# Side-chain swaps in a minibinder for a DUF11 domain-containing protein

The target is a DUF11 domain-containing protein from Pseudomonadota.

Target sequence: MRPITTASLFALLAVFSSVVHSTEDVKIDLQVHLVQMDTNGQEVFKPARQANPGDILQYKVICRNQGDTLARDVMATLPVPAKELVFVKDKSDLQNLQASMDGSVFGDLPLKKISKTPDGRILTVDADPADYRFLRWSVGDIPAKKSATMYARMRVAPGNNLIAGGQQ

Starting binder sequence: MSAGEKYMRAYDEARDEFLRRYREGESEEELREEFAERMAREIEKFGLTRLFISPEALLLIFPSLFRRR

Co-folded model of the target and the binder:
């Protein structure tokens, strides 16, 4: 094996790594705000330092392409802690959104599930939004040094939530 | 079992352990750090890269669990 061949092998690995690094230059930032209503019926956004059952949280998902090249086919995935939070469609970005109950199978809203009747028949029914465990946006292409933003709203679950020191 | 299902189970286990230890009087700050570190490892292990959610962002998912004075 010649020394030039060895250098060429490292160059091939560097090229391979460059392709991987172009997708790694997309960073996802997450901001969360508590959504409240003032006395005039206007929404006010507060830092989400704590929340009580029934409260609405707004998640702002920011995909930043920090790289020098186009990021292609970017997907943004936001987990939903279903025992604590329930996805709410109202004022969420629904365009290019799919969801999943298991993190493997993603589909359009409303998600469907198979149900079996007591007499053994198989039905397809709408899944409960409380069973949504992942949200995923097809963001598409993000130009170098640009960002894309998606919003999702979630309600704090009432029945199963443990609120340390909180009010009902 | 899929990577998503493995994540969901790890999340549920970590949350339940967090809440149990918090009720037993362990430091919230230490518990949040341990939770974040565990979930970062699970995200990496299951191929859910930092490209989607950073460990620090996961802490923001739980403001409702721990009332701050």
């Amino acid at each position: 094996m010649r020394p030039i061949t060895t250098a060429s092998l490292f160059a091939l690995l560097a090229v391979f790594s460059s392709v991987v690094h172009s997708t790694e230059d997309v960073k996802i930032d997450l901001q969360v705000h508590l959504v409240q209503m003032d006395t005039n019926g206007q929404e006010v956004f507060k830092p989400a330092r704590q929340a009580n059952p029934g409260d609405i949280l707004q998640y702002k998902v920011i995909c930043r392409n920090q790289g020098d090249t186009l990021a292609r086919d970017v997907m943004a995935t936001l987990p939903v802690p279903a025992k604590e939070l329930v996805f709410v469609k109202d004022k969420s970005d629904l365009q290019n959104l799919q969801a999943s109950m298991d993190g493997s199978v993603f589909g359009d809203l409303p998600l469907k599930k198979i149900s079996k009747t007591p007499d053994g028949r198989i039905l397809t029914v709408d899944a409960d939004p409380a069973d949504y465990r992942f949200l995923r946006w097809s963001v598409g292409d993000i130009p170098a040094k640009k960002s894309a933003t998606m919003y999702a709203r979630m309600r704090v679950a009432p029945g199963n939530n443990l609120i340390a020191g909180g009010q009902q | 079992m899929s990577a998503g299902e493995k994540y969901m189970r790890a999340y549920d286990e970590a949350r339940d352990e967090f809440l149990r230890r918090y009720r037993e009087g362990e430091s919230e700050e230490e518990l949040r750090e341990e939770f974040a570190e565990r979930m970062a490892r699970e995200i990496e292990k299951f191929g859910l890269t930092r490209l989607f959610i950073s460990p620090e962002a996961l802490l923001l998912i739980f403001p409702s669990l721990f009332r701050r004075r």

All structures and binding outcomes here are computed predictions, not measurements.

## Phe52Tyr

Where does Phe52Tyr belong: stronger binder, weaker binder, or no change? No change is predicted.

The starting binder, our first working design, has no reliable placement on the target, so there are no old contacts to compare. In this candidate, loop residue Tyr52 rests against target Lys27 and forms a backbone-to-backbone hydrogen bond with target Ile28, a bond that needs no tyrosine hydroxyl. Phe52 stays.

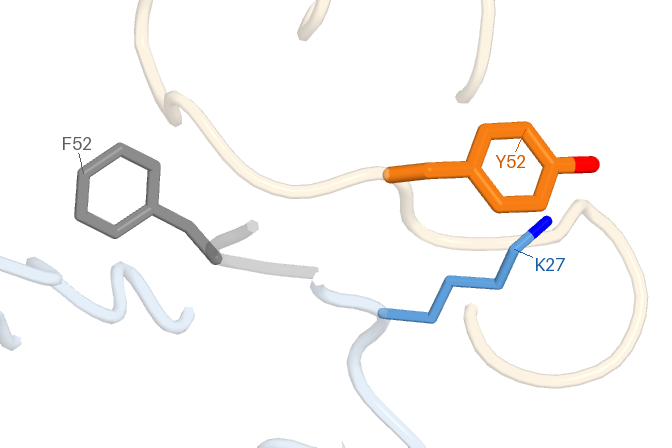
Phe52Tyr beside target Lys27, with the old side chain gray, the new one orange and the target residue blue. The close-ups each come from a single predicted structure, whose polar contacts are dashed; the description keeps to bonds found in a majority of the models.

## Arg67Ser

Is Arg67Ser affinity-enhancing, affinity-reducing, or neutral? It is modelled as neutral.

A long, positive side chain in a binder loop becomes a short polar one, which only grazes target Arg49. The swap is not kept.

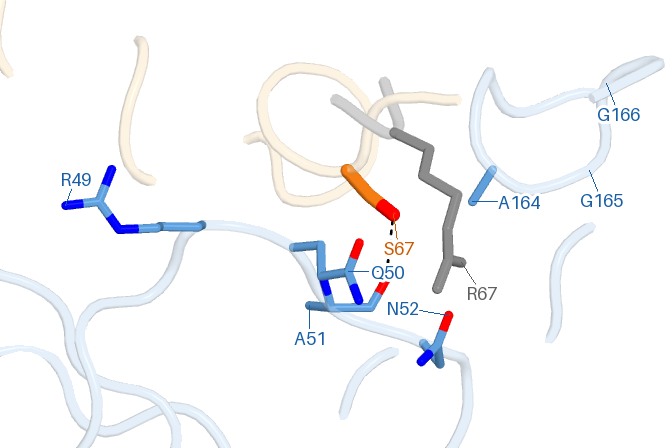
Arg67Ser with target Arg49, Gln50, Ala51 and Asn52.

## Leu60Arg

Which word suits binding with Leu60Arg, stronger or weaker? Neither; the prediction is about equal.

Arg60, in the binder's third helix, brushes target Leu30, Val32 and Tyr59, a largely nonpolar group with no opposite charge to offer it. Leu60 remains.

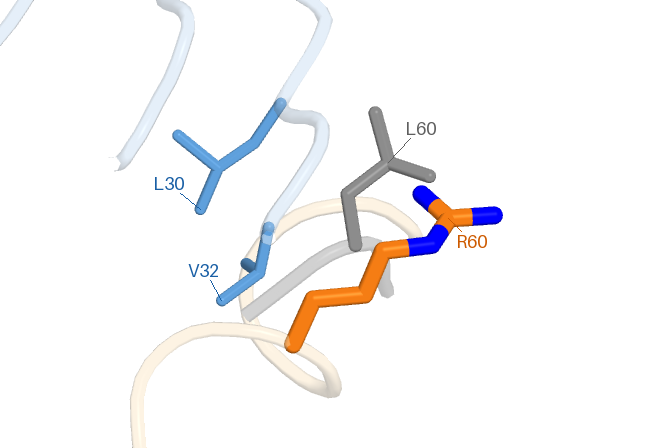
Leu60Arg near target Leu30 and Val32.

## Ala57Glu/Ile61Pro

Does Ala57Glu/Ile61Pro give a stronger binder, a weaker binder, or no change? A weaker binder is predicted.

Both swaps lie in the third helix, and the candidate has no dependable pose. Proline lacks the backbone NH that helices use for hydrogen bonding, making it a plausible cause, but its effect cannot be separated from the glutamate's. Both are dropped.

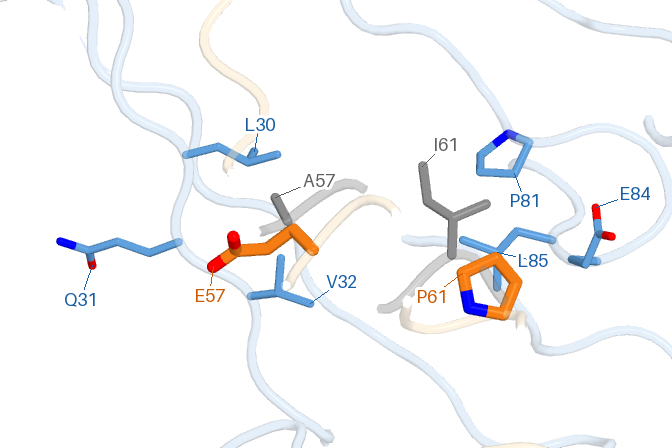
Ala57Glu/Ile61Pro with target Leu30, Val32, Pro81, Glu84 and Leu85.

## Ser2Gln/Arg67Thr

Would you class Ser2Gln/Arg67Thr as affinity-enhancing, affinity-reducing, or neutral? Affinity-reducing, by prediction.

These loop positions sit near opposite ends of the binder. Its placement is uncertain before and after, so contacts cannot explain the decline. Neither swap is kept.

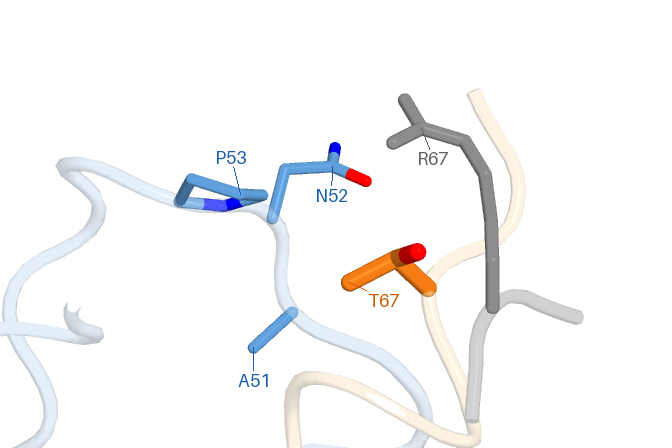
Arg67Thr near target Ala51, Asn52 and Pro53.

## Leu51Ile

Is binding stronger or weaker with Leu51Ile? It is computed to be about the same.

The swap moves a branch in this loop side chain while preserving its size and greasiness. Ile51 lies against target Ile28, Thr77 and Leu78, yet brings no overall gain, and Leu51 stays.

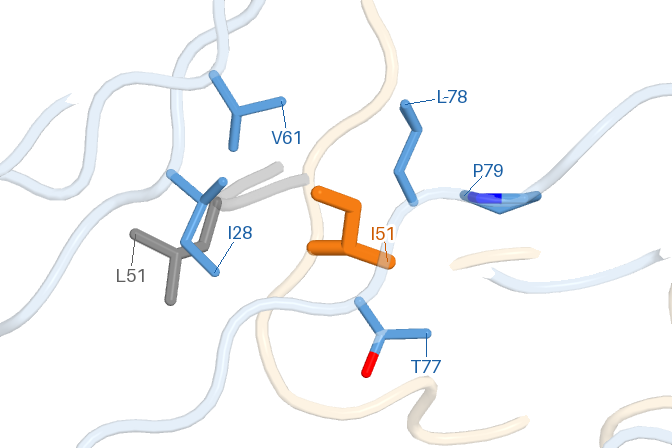
Leu51Ile among target Ile28, Val61, Thr77, Leu78 and Pro79.

## Gly4Ala

Which bin takes Gly4Ala: stronger binder, weaker binder, or no change? The prediction is no change.

Alanine generally suits a helix better than glycine does, but adding its methyl group to the first helix leaves the binder's placement unresolved. Gly4 is retained.

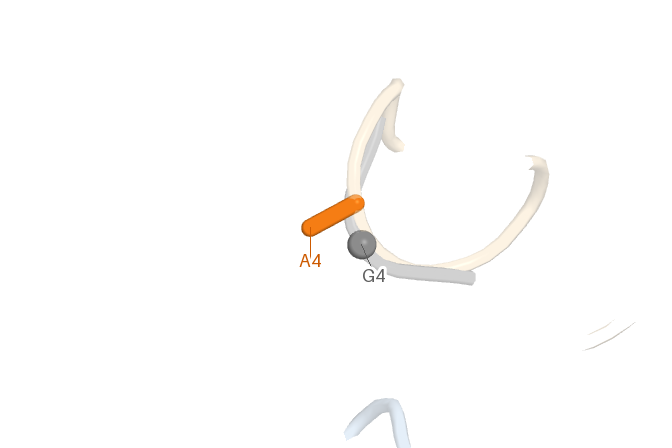
Gly4Ala, with no target residue near enough to draw.

## Leu19Phe

Does Leu19Phe enhance affinity, reduce it, or leave it alone? Predicted affinity holds about level.

An aromatic ring replaces a branched side chain in the first helix, with no trustworthy contacts for either version. The working design keeps Leu19.

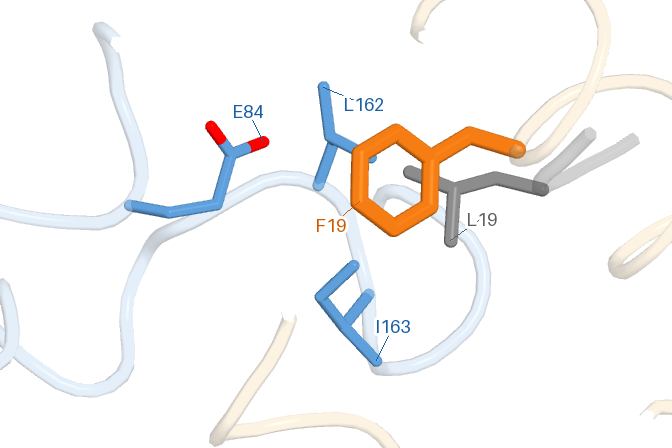
Leu19Phe with target Glu84, Leu162 and Ile163.

## Arg50Glu

Stronger or weaker: which describes Arg50Glu? Neither, as modelled binding is about equal.

This binder loop position flips from positive to negative, and the complex remains poorly defined. The swap is set aside.

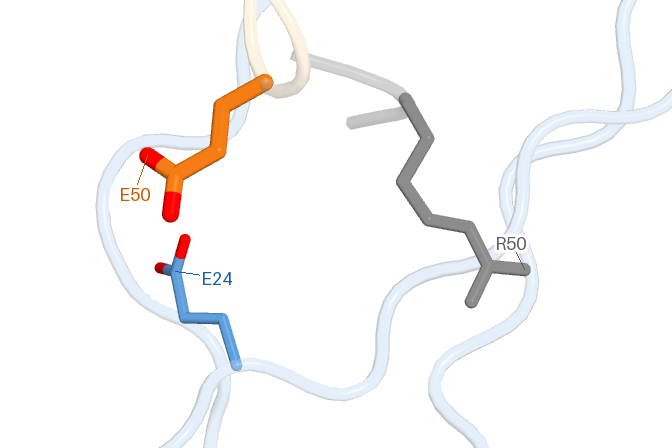
Arg50Glu near target Glu24.

## Thr49Asn

How would you sort Thr49Asn: stronger binder, weaker binder, or no change? It is predicted to be a stronger binder.

The loop trades a branched, hydroxyl-bearing side chain for an amide that can donate and accept hydrogen bonds. The binder can now be placed on the target, although Asn49 only skims target Met75, too little to explain the gain. Asparagine may allow a more suitable loop shape. Thr49Asn enters the working design.

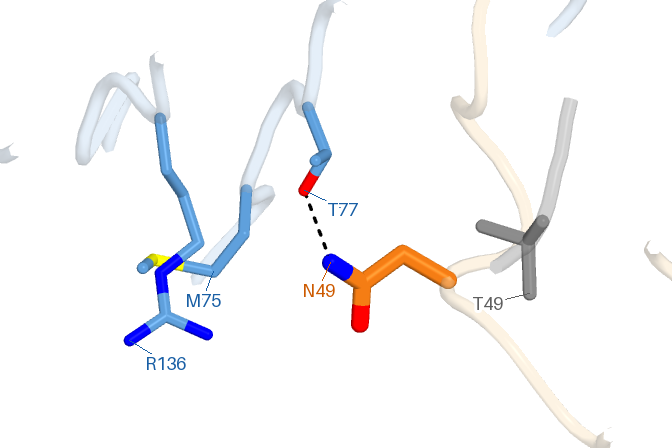
Thr49Asn with target Met75, Thr77 and Arg136.

## Ile43Leu/Ile61Leu

Is Ile43Leu/Ile61Leu affinity-enhancing, affinity-reducing, or neutral? Affinity-enhancing, by a large predicted margin.

In the second helix, Ile43 has no consistent partner, whereas Leu43 meets target Pro79. In the third, Ile61 touches target Pro81, whereas Leu61 nestles among target Leu30, Tyr59, Leu78, Pro79, Pro81 and Leu85. Leucine branches farther from the backbone, which may fit this hydrophobic patch better.

The binder also shifts. Its Tyr11 gains a hydrogen bond to the backbone of target Ala82, and its Phe18 and Tyr22 reach target Ile163. Binder Arg15 leaves target Glu84, and binder Glu5 leaves target Asp102, probably easing repulsion between the last two. Neither swap can be credited alone, and both join Asn49 in the working design.

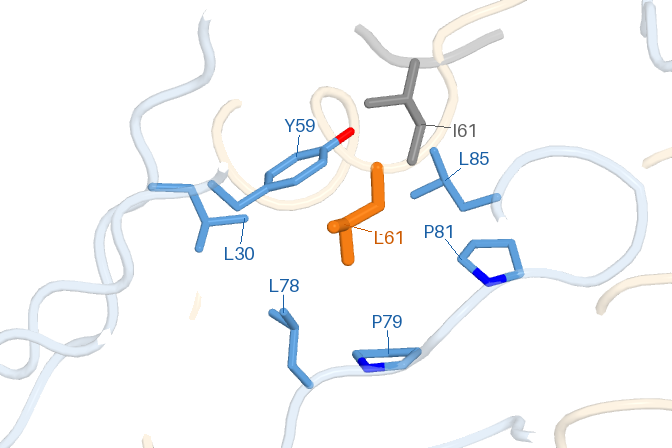
Ile61Leu among target Leu30, Tyr59, Leu78, Pro79, Pro81 and Leu85.

## Glu28His/Pro63Met

Which word fits Glu28His/Pro63Met, stronger or weaker? Far weaker, in the prediction.

In the working design, Glu28 of the second helix leans on target Ile163, and loop residue Pro63 sits against target Leu57, Glu84, Leu85 and Val156. With the swaps, the binder can no longer be placed reliably. Proline's rigid ring may shape the loop as well as supply packing, though His28 could share the blame. Both swaps are discarded.

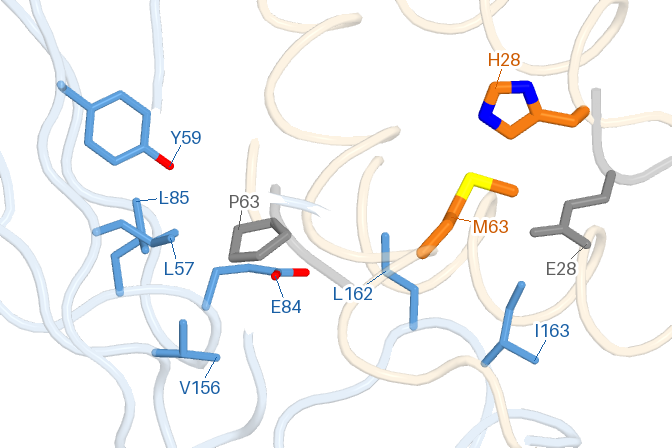
Glu28His/Pro63Met laid onto the earlier pose, with target Leu57, Glu84, Leu85, Val156 and Ile163.

## Phe18Leu/Arg50Ile

Does Phe18Leu/Arg50Ile count as a stronger binder, a weaker binder, or no change? A much weaker binder is predicted.

Phe18, in the first helix, contacts target Ile163, but the smaller Leu18 finds no lasting partner. In the loop, Arg50's faint touch on target Thr23 gives way to Ile50 lying against target Met75. The binder moves, its Tyr22 loses target Ile163, and its Asn49 loses both packing on target Thr77 and a hydrogen bond to that residue's backbone. The new hydrophobic contact seems a poor trade, whichever swap is responsible. Neither is kept.

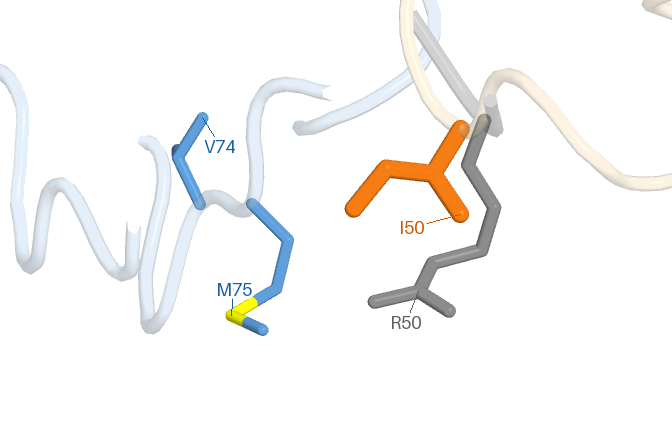
Arg50Ile beside target Val74 and Met75.

## Leu58Phe/Pro63Phe

How would you classify Leu58Phe/Pro63Phe: affinity-enhancing, affinity-reducing, or neutral? It is computed to be sharply affinity-reducing.

In the third helix, Leu58 grazes target Pro79, and Phe58 merely grazes Pro79 and Pro81. Phe63 holds none of proline's contacts with target Leu57, Glu84, Leu85 and Val156. As the pose changes, binder Met8, Tyr11 and Phe18 lose their respective links to target Asp102, Ala82 and Ile163. Losing Pro63 again looks costly, though again it is not tested alone. The working design stands.

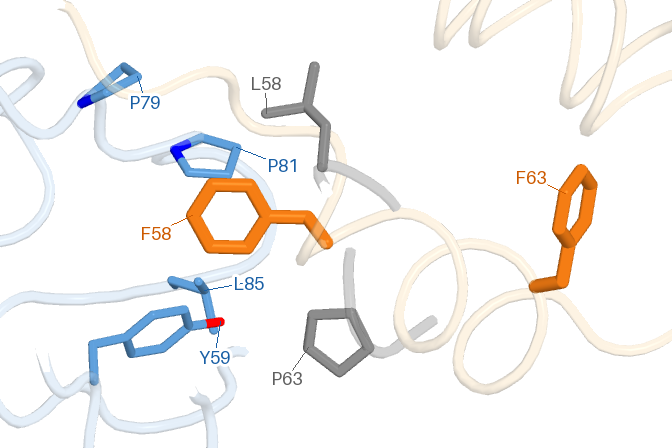
Leu58Phe/Pro63Phe with target Tyr59, Pro79, Pro81 and Leu85.

## Gly4Tyr

Would you call binding with Gly4Tyr stronger or weaker? Weaker, as modelled.

Gly4 lies just within reach of target Asp102, Gly103 and Phe134. Tyr4 presses against target Asp102, Arg133 and Phe134 and hydrogen-bonds to Arg133. However, its neighbors in the first helix lose out: Tyr7 leaves target Phe134, and Met8 leaves target Asp102 and Arg133. The bulky ring probably props the helix away, so a residue can gain contacts while the design suffers. Gly4 stays.

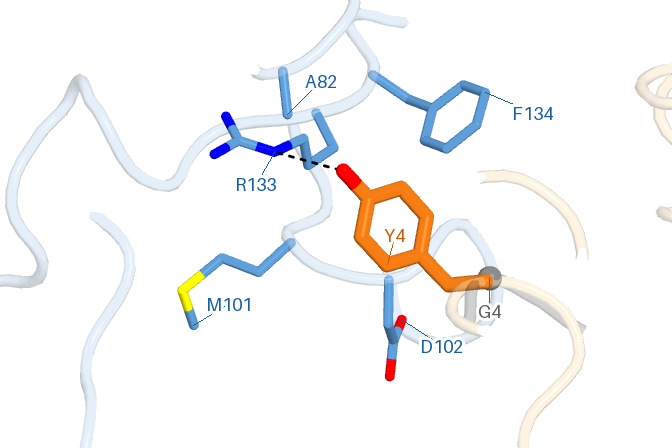
Gly4Tyr with target Ala82, Met101, Asp102, Arg133 and Phe134.

## Glu28Gln/Phe66His

Where does Glu28Gln/Phe66His fall: stronger binder, weaker binder, or no change? The prediction is a far weaker binder.

Gln28 gives up glutamate's charge and its contact with target Ile163. Loop residue His66 keeps phenylalanine's partners, target Ala48 and Arg49, and adds Val32. Yet the binder shifts, losing the Tyr11 hydrogen bond to target Ala82 and the packing of Phe18 and Leu43 against target Ile163 and Pro79. Its Glu5 also returns to the like-charged target Asp102. This rearrangement probably explains the drop, but either swap could trigger it. Both are dropped.

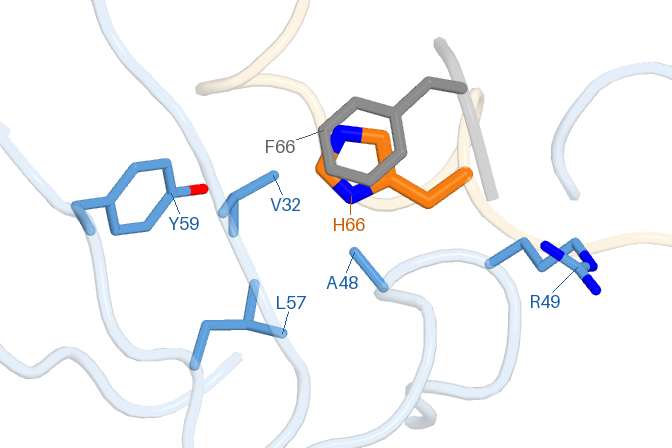
Phe66His with target Val32, Ala48, Arg49, Leu57 and Tyr59.

## Leu51Arg

Does Leu51Arg enhance affinity, reduce it, or prove neutral? It greatly reduces predicted affinity.

Leu51 tucks against target Val26, Ile28, Val74 and Ala76, all nonpolar. Arg51 abandons them and scarcely reaches target Glu24 and Lys27. Binder Leu48 and Tyr11 lose their hydrogen bonds to target Thr77 and Ala82, and binder Met8 leaves target Asp102, although Tyr11 picks up target Glu84. Since isoleucine is tolerated here in the starting binder, the likely problem is putting a charge where a hydrophobic side chain fits. Leu51 remains.

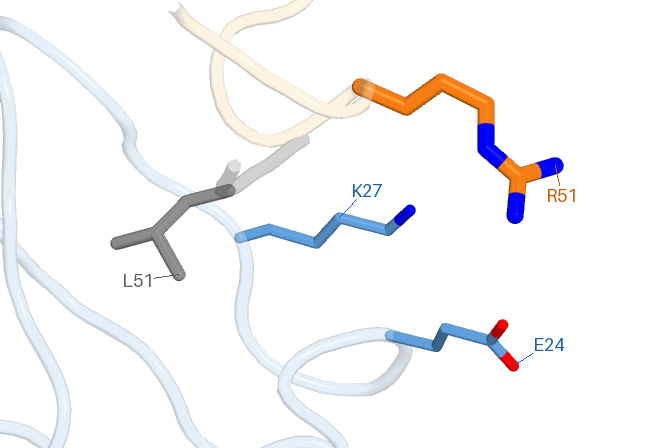
Leu51Arg near target Glu24 and Lys27.

## Phe62Leu

Is stronger or weaker the word for Phe62Leu? Much weaker binding is expected.

Loop residue Phe62 spans target Pro81 and Glu84, while Leu62 retains only Glu84. The binder repositions: its Leu51 gains backbone hydrogen bonding to target Thr77, which its Phe52 also meets, but its Tyr7 and Met8 come off the target's Asp102, Arg133 and Phe134 patch. Aromatic rings stack well against proline, which may be why hydrophobicity alone falls short. Phe62 is retained.

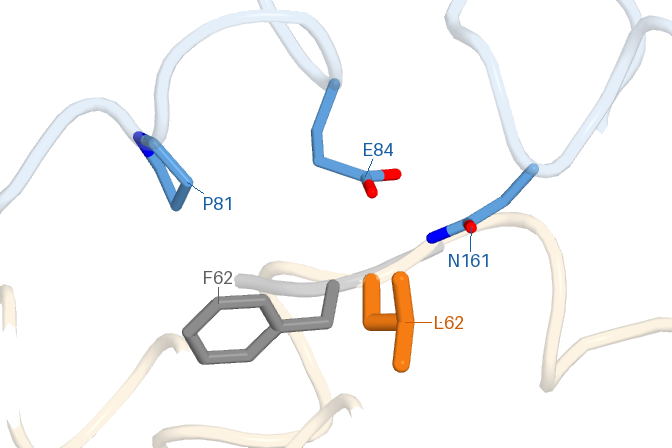
Phe62Leu with target Pro81, Glu84 and Asn161.

## Leu61Tyr/Phe62Arg

Which bin suits Leu61Tyr/Phe62Arg: stronger binder, weaker binder, or no change? It is modelled as a far weaker binder.

The working design seats Leu61 in the hydrophobic patch around target Leu78 and Phe62 against target Pro81 and Glu84. The candidate has no credible pose. Tyrosine may be too large or polar for that patch, and arginine may be a poor substitute for the ring, but the effects cannot be separated. Neither swap is kept.

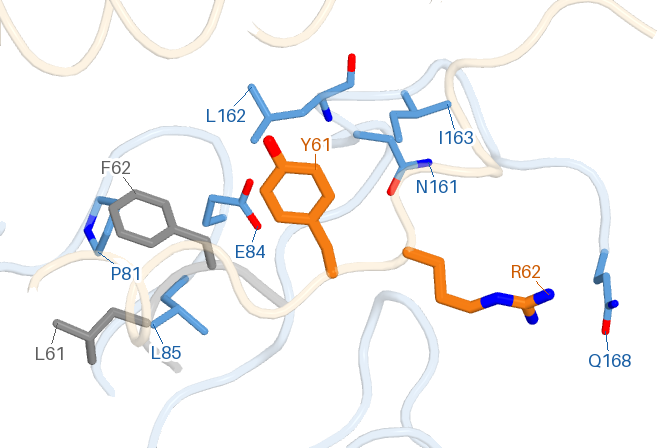
Leu61Tyr/Phe62Arg laid onto the earlier pose, with target Pro81, Glu84, Leu85, Asn161, Leu162 and Ile163.

## The resulting design and what the target wants

The best design overall carries Ile43Leu/Thr49Asn/Ile61Leu. It is predicted to bind far better than the starting binder, with a confidently modelled interface.

Final binder sequence: MSAGEKYMRAYDEARDEFLRRYREGESEEELREEFAERMARELEKFGLNRLFISPEALLLLFPSLFRRR

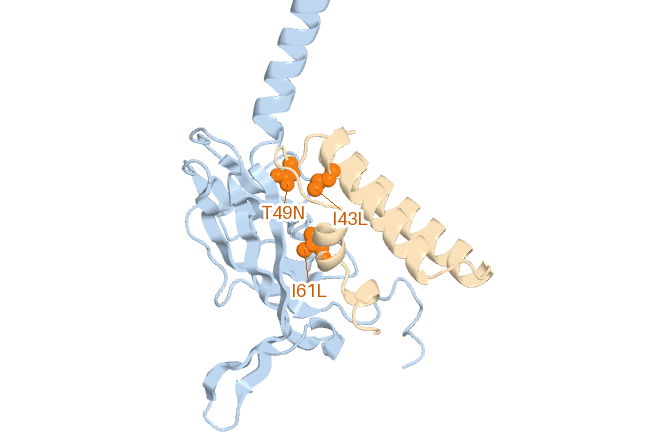
The whole final complex, with the target pale blue, the binder pale orange and the Ile43Leu/Thr49Asn/Ile61Leu side chains as orange spheres.

The predictions favor closely fitted hydrophobic side chains around target Pro79, Pro81 and Leu85. On the binder, that means leucine at 43 and 61, an aromatic ring at 62 and probably proline at 63. Of these, only Phe62 is supported by a swap made alone.

They also favor a binder loop running along the target's strands. Asn49 hydrogen-bonds to the backbone of target Thr77, nonpolar Leu51 covers target Val26, Ile28, Val74 and Ala76, and Phe52 pairs its backbone with target Val26 and Ile28. The binder's first helix adds aromatic and nonpolar surface: Tyr7 and Met8 meet target Phe134, Tyr11 hydrogen-bonds to target Ala82, and Phe18 and Tyr22 rest on target Ile163. A small residue at binder position 4 appears to leave room for this helix.

The predictions argue against a charge at binder position 51, bulk at 4 and loss of the ring at 62. Less directly, they discourage replacing Phe18, Glu28, Leu61, Pro63 or Phe66. Above all, they favor keeping these patches engaged together over gaining a new contact that pulls the others apart.